# Fitting a Helical Minibinder to Chorismate Mutase

The binder covered a helix and its adjoining loop on the surface of an actinomycete chorismate mutase, a patch that mixed small nonpolar side chains with polar and charged ones. Every structure and binding outcome described here came from computation, not experiment.

Target sequence: MTGSTGPHQMTDIRDAIDSLDTRIVALIGERQRWVERAATAKRGQDTGAVRAPARVEQVISKVRALAEKADASPEVVEATYRAMIGAFIELELREHSGEGTPGSVPGSAAGSAAEGNPASASA

Starting binder, 89 residues: SEEEKARYRRMKAAVREQIEEVDAAYDKEDARFEGMLAEAFAAHKGGDPGAKERIKTILAEYQKMDDEVAEMMKSKMRQIDELNRLIKA

In silico complex, binder last:
Amino acid sequence: MTGSTGPHQMTDIRDAIDSLDTRIVALIGERQRWVERAATAKRGQDTGAVRAPARVEQVISKVRALAEKADASPEVVEATYRAMIGAFIELELREHSGEGTPGSVPGSAAGSAAEGNPASASA
Amino acid sequence: SEEEKARYRRMKAAVREQIEEVDAAYDKEDARFEGMLAEAFAAHKGGDPGAKERIKTILAEYQKMDDEVAEMMKSKMRQIDELNRLIKA
């Protein structure tokens, strides 16, 4: 009585989630590489120190609308994206901590790579 | 009631339209500041002694605009959340 239906159903569920996690992590990596490319471009323009919190809020607004269309919780998607964007900012700061810019985290004040990609330099 | 929920949905659509308007206005202002900064940096390289102060002023004005837009967007997203709750109830 133990488990032929229960254990198989839970195993199938765990496998499905693991498969999704593989895809999610791959997409995060792709996003990270674009964010890094945008950050590099901003440093070459000598404007990389400017913060752009409005650009972050544009991204959040877009992904919340996408969540509604995908029948996903906008609150969950927002929390996820805010955490991911924050982590990218921290990663960028650690990798370039010796630059000593007055503006702190590079932003997309110039409207750079963020126009074609939901991630700004700070996201 | 269904009448109340229909009203809330119309209000939500209006807030979404406002968000799109803010997005477009921000993108336009962001591009304008980018142009002004590029011009001021070029003038600085060309030896214009006033360019350095202009760059500082432009960056300060940009930061103020960006902060204001960020707070406005957060406020409008909170309105969407409240309307979603009223529609769901």
């Amino acid at each position: 009585m133990t488990g032929s239906t229960g254990p198989h159903q839970m195993t199938d569920i765990r496998d499905a989630i693991d498969s999704l996690d593989t895809r999610i992590v791959a997409l995060i990596g792709e996003r990270q590489r674009w964010v890094e490319r945008a950050a590099t471009a901003k440093r070459g323009q000598d404007t990389g120190a400017v913060r752009a919190p409005a650009r972050v809020e544009q991204v959040i607004s877009k992904v919340r609308a996408l969540a509604e269309k995908a029948d996903a919780s906008p609150e969950v998607v927002e929390a996820t994206y805010r955490a991911m964007i924050g982590a990218f900012i921290e990663l960028e700061l650690r990798e370039h901590s010796g630059e000593g810019t007055p503006g702190s985290v590079p932003g997309s004040a110039a409207g750079s790579a963020a126009e074609g990609n939901p991630a700004s330099a700070s996201a | 009631s269904e009448e109340e929920k229909a009203r809330y949905r119309r209000m939500k659509a209006a807030v979404r339209e406002q968000i799109e308007e803010v997005d477009a206005a921000y993108d336009k202002e962001d591009a304008r500041f980018e142009g002004m900064l590029a011009e001021a940096f070029a003038a600085h390289k060309g030896g214009d002694p006033g360019a350095k102060e202009r760059i500082k002023t432009i960056l300060a004005e940009y930061q103020k605009m960006d902060d204001e837009v960020a707070e406005m967007m957060k406020s409008k997203m909170r309105q969407i959340d409240e309307l979603n709750r009223l529609i769901k109830a």

Two binder helices lay across this patch, meeting the target's loop from D46 to A52 and its helix from P53 to E68. Each variant was made from, and compared with, the best design up to that point, called the baseline.

## Around target A54 and Q58

The swap Y26->N replaced a ring on the binder's first helix that rested against target A54, R55 and Q58. Predicted affinity decreased relative to the baseline. Asparagine made only a hydrogen bond to target Q58, which probably could not make up for the broad surface the ring had covered.

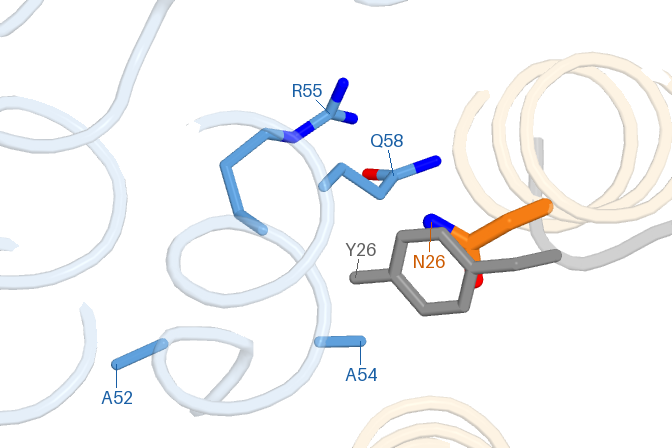
Y26->N beside target A54, R55 and Q58, with the old side chain in gray, the new one in orange and target residues in blue. In every panel, a dashed line is a polar contact in that particular model; a bond that most other predictions lack is treated as absent in the text.

On the second helix, V69->G removed a side chain that sat against target A54. This left the binder's modelled hold looser. Glycine scarcely reached that alanine, and both the lost packing and glycine's low helix propensity may have contributed.

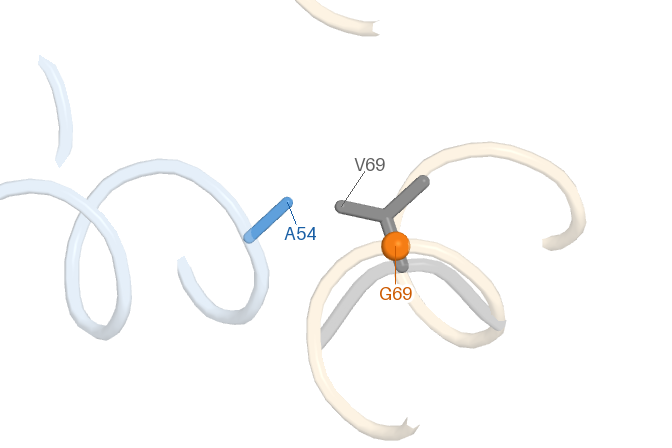
V69->G next to target A54.

M73->F put an aromatic ring where methionine had leaned on target E57. In the modelled complex, this variant bound more favorably and became the baseline. The ring lay against both E57 and Q58 of the target, while binder D23 gained a salt bridge to target K62. A flat, rigid side chain probably covered this stretch of helix more fully than a flexible one.

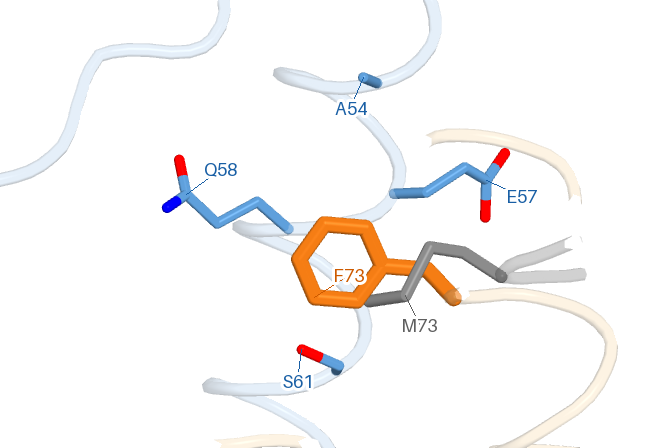
M73->F among target A54, E57, Q58 and S61.

D23->S changed that aspartate, which also packed against target Q58 and hydrogen-bonded to it. After the swap, predicted affinity was higher, and serine was carried forward. It gave up the salt bridge but bonded to target Q58 through both backbone and side chain. A small, neutral hydroxyl may have been easier to accommodate there than a carboxylate, which is costly to strip of water.

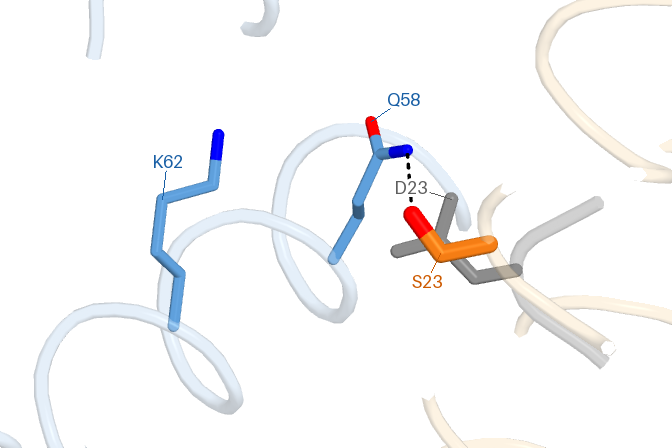
D23->S with target Q58 and K62.

F73->P exchanged the ring covering target E57 and Q58 for proline. Computed affinity fell far below that of the baseline. Proline touched only the glutamate, and because it lacks a backbone amide hydrogen, it probably also disturbed the binder's second helix.

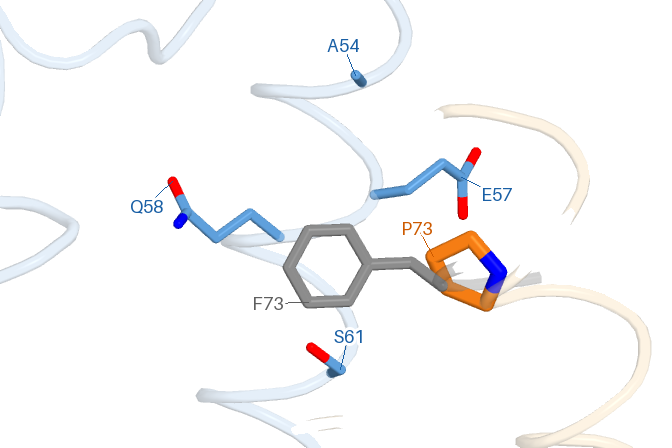
F73->P among target A54, E57, Q58 and S61.

## Charged contacts and the flanks of the target helix

D30->T removed a binder carboxylate that formed a salt bridge with target R55. The predicted hold stayed as it was, and the baseline was kept. Threonine only grazed the arginine, while binder Y26 gained a hydrogen bond to that residue's backbone. Either the salt bridge was worth little or the new bond offset its loss.

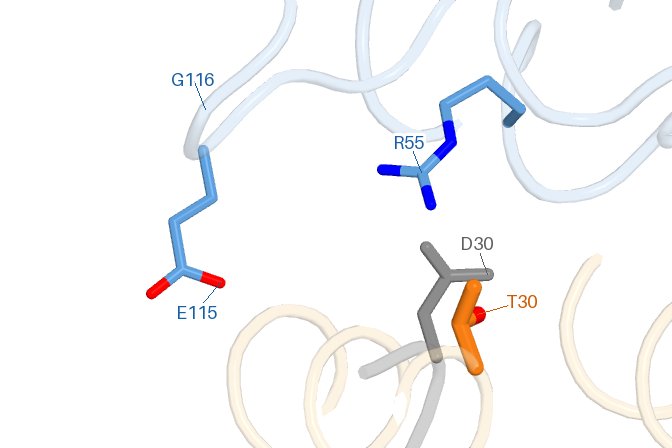
D30->T near target R55, E115 and G116.

The next variant combined K12->R, S23->D and L59->F. Binder K12 had paired with target E68, S23 had bonded to target Q58, and L59 had rested on target T47 and V50. In the model, the variant bound less favorably than the baseline. The arginine found no lasting partner, the aspartate lacked serine's backbone bond, and the phenylalanine kept only target V50. The earlier comparison at position 23 suggested that aspartate contributed, but the three effects could not be separated.

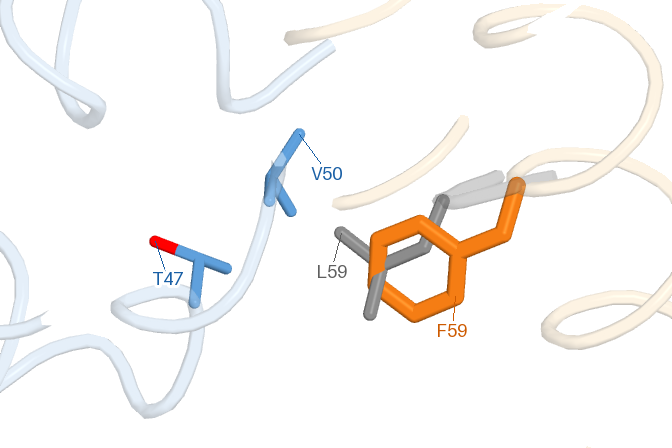
L59->F beside target T47 and V50.

S23->L, D27->T and F41->T were made together on the first helix. Binder S23 and D27 had both bonded to target Q58, D27 had also paired with target R55, and F41 had lain against target Q45 and D46. After these swaps, expected affinity was much lower. Leucine touched target Q58 without hydrogen bonding, and neither threonine made a stable contact. Losing several bonds to one glutamine was a plausible cause, although the lost loop contact may also have mattered.

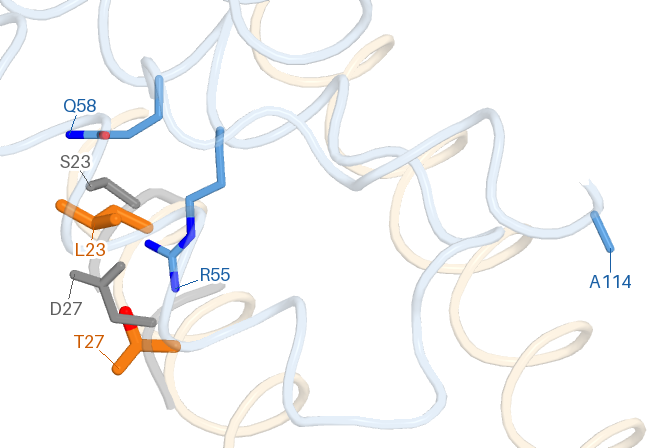
S23->L and D27->T with target R55, Q58 and A114.

F73->H placed a smaller, polar ring where phenylalanine met target E57 and Q58. Predicted affinity decreased from the baseline. Histidine touched the same two residues, so its partners alone did not explain the result. Together with methionine and proline, it suggested a preference for a large, nonpolar ring at this position.

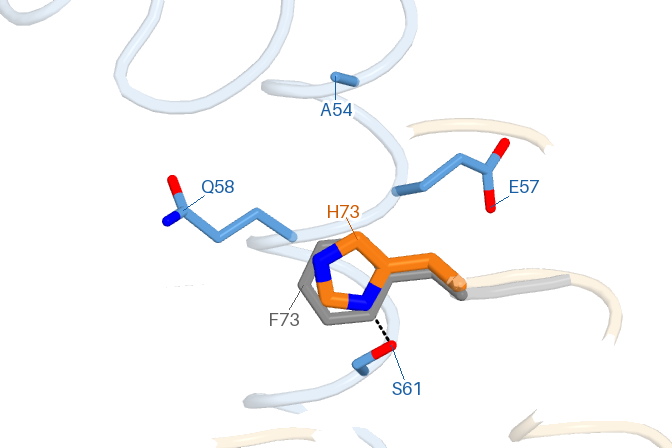
F73->H among target A54, E57, Q58 and S61.

## The target loop and the start of the helix

Q63->M replaced a binder amide that hydrogen-bonded to the backbone of target R51. The computed hold was essentially unchanged, so glutamine stayed. Methionine made only glancing contact with the arginine, implying that this bond could be spared when lost alone.

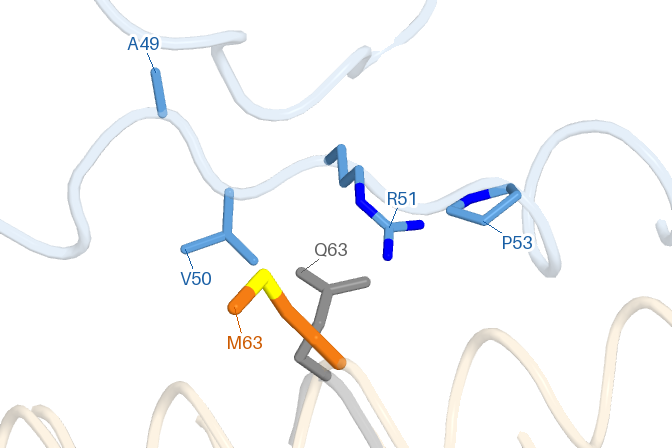
Q63->M near target A49, V50, R51 and P53.

Another variant joined V22->L, L59->Q and D66->Q. Binder V22 had no consistent target contact, and L59 touched target T47 and V50. Binder D66 lay against target A52, P53 and A54 and bonded to the backbone of A54. In the modelled complex, the variant bound more favorably, and all three swaps entered the baseline.

Binder L22 still had no partner, Q59 kept target V50, and Q66 reproduced the aspartate's contacts. The salt bridges from binder D27 and D30 to target R55 disappeared. These contacts did not explain the gain. A longer side chain at position 66 may have reached the target backbone more comfortably, but no single swap could be credited.

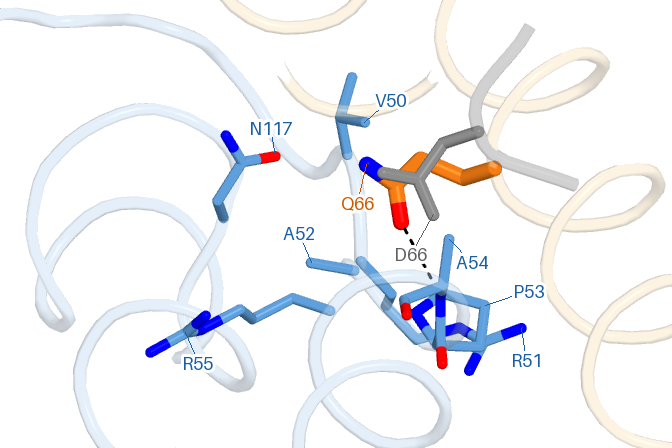
D66->Q with target A52, P53, A54 and their neighbors.

Q66->E added a negative charge to the side chain that met target A52, P53 and A54. Afterward, predicted affinity was about the same, and glutamine was retained. Glutamate preserved the packing and the backbone bond, and both salt bridges to target R55 returned. Charge at position 66 therefore seemed to matter little, as did those bridges.

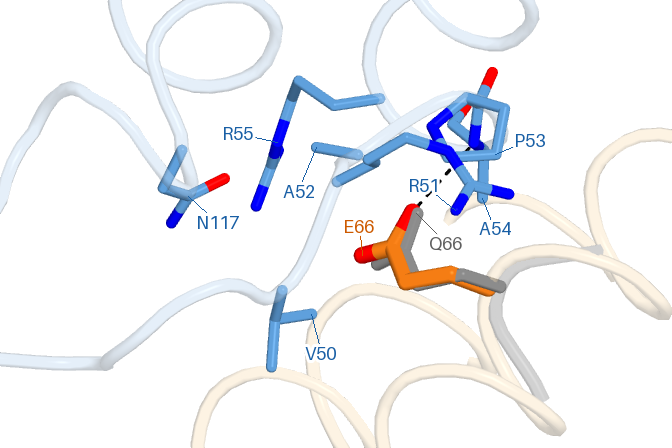
Q66->E with target A52, P53, A54 and R55.

## The outer parts of the interface

F41->R, D67->E and M77->R changed three separate sites. Binder F41 had rested on target D46 and T47, D67 had brushed target R51 and P53, and M77 had covered target I60 and S61. Computed affinity roughly matched the baseline, and none of the swaps was kept.

Binder R41 lay against target Q45 and D46, while E67 had no regular partner. Binder R77 formed a salt bridge with target E57 but approached the positive charges of target R64 and R82. Contacts with target V50 and R51 were also lost, so gains and losses may have cancelled.

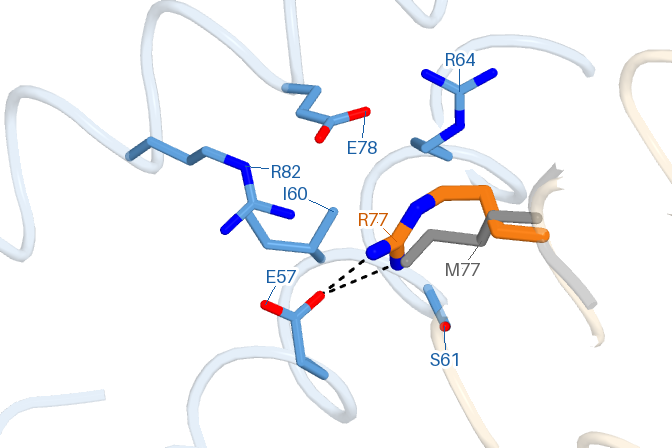
M77->R among target E57, I60, S61, R64 and R82.

F41->Q, made alone, replaced the ring lying on target D46 and T47. This left the predicted hold about as it was, and the baseline stood. Glutamine hydrogen-bonded to the backbone of target Q45 and D46, suggesting that this edge accepted polar bonding about as readily as aromatic packing.

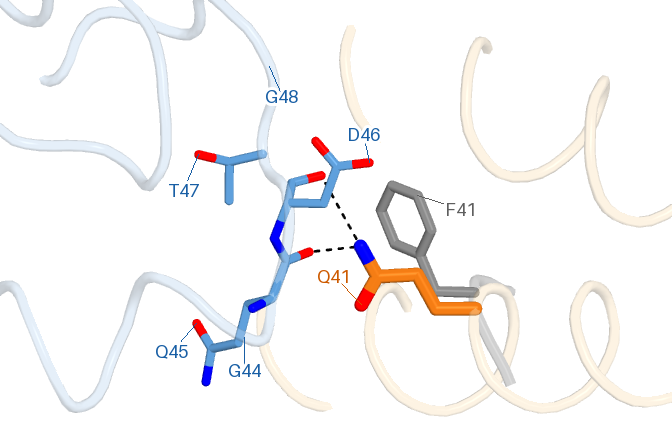
F41->Q along target G44 to G48.

## From target V50 to A54

Q59->L, Q63->W and Q66->I made three binder glutamines hydrophobic. The first two had touched target V50, with Q63 also bonding to the backbone of target R51. Binder Q66 had covered target A52 to A54 and bonded to the backbone of A54. In the model, this variant bound far less favorably than the baseline.

Leucine shifted to target T47, tryptophan merely skimmed the loop, and isoleucine kept target P53 and A54. Both backbone bonds were gone. Since methionine had been tolerated at position 63, the bulk of tryptophan or the loss of a polar group at position 66 seemed likelier causes than the missing bond to target R51, though neither was isolated.

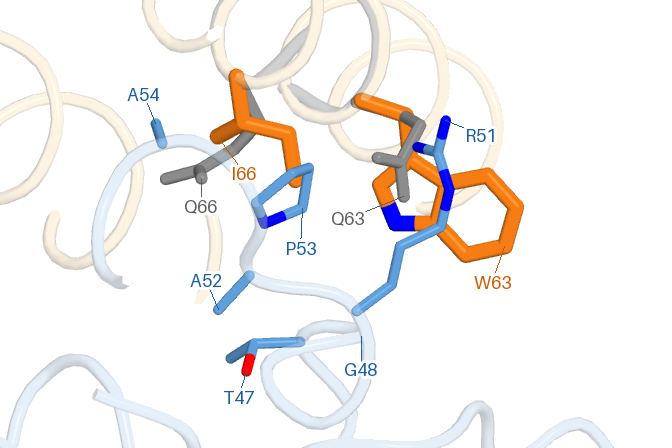
Q66->I and Q63->W near target T47, G48 and R51 to A54, with the old binder laid onto the new pose.

D67->Y enlarged a binder residue that only lightly touched target R51 and P53. After the swap, expected affinity was about the same, and aspartate remained. Tyrosine hydrogen-bonded to the arginine and lay against the proline. These added contacts may have been too exposed to water to bring a net benefit.

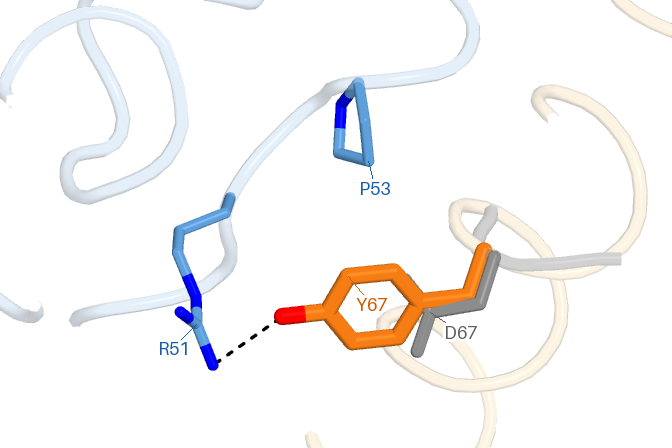
D67->Y beside target R51 and P53.

Y62->F removed the hydroxyl from a binder ring that rested on target V50. Predicted affinity approximately matched the baseline, and tyrosine was kept. Phenylalanine met the same valine, so the ring probably supplied the contact with little help from the hydroxyl.

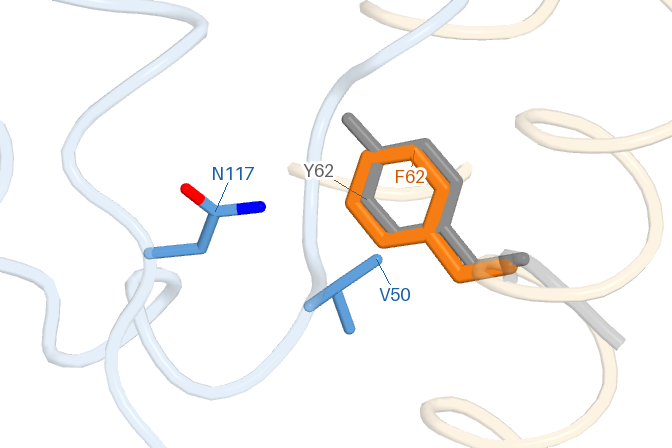
Y62->F beside target V50 and N117.

## The whole interface

The best design overall carried V22->L, D23->S, L59->Q, D66->Q and M73->F. It was predicted to bind far more favorably than the starting binder, and its interface was modelled with confidence.

Final binder: SEEEKARYRRMKAAVREQIEELSAAYDKEDARFEGMLAEAFAAHKGGDPGAKERIKTIQAEYQKMQDEVAEMFKSKMRQIDELNRLIKA

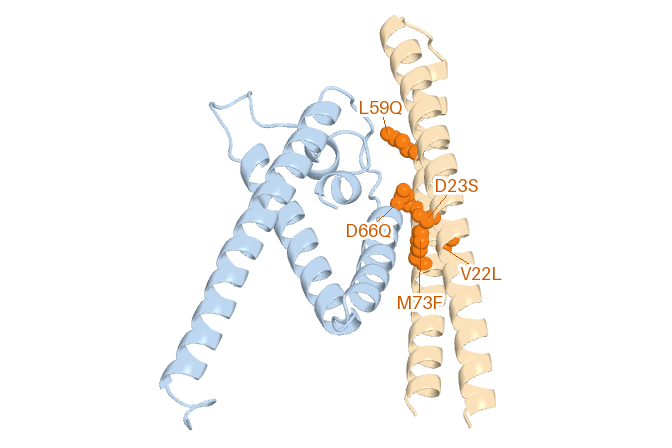
The final complex, with the target in pale blue, the binder in pale orange and the side chains that differ from the start as orange spheres.

The predictions favored a center built on binder Y26, V69 and F73, with two aromatic rings and a compact nonpolar side chain covering target A54, R55, E57 and Q58. Beside them, serine was preferred to aspartate at binder position 23, where it joined D27 in bonding to target Q58. At binder position 66, either glutamine or glutamate served to reach the backbone of target A54, while binder Q59, Q63 and a ring at position 62 covered target V50.

Binder positions 30, 41, 63 and 67 tolerated the single swaps tried, and extra salt bridges or hydrogen bonds did not reliably raise predicted affinity. The models argued against shrinking binder residues 26 or 69, against proline or histidine at 73, and against stripping the contacts of 23, 27 and 41 together. They also strongly disfavored making all three loop-facing glutamines hydrophobic at once.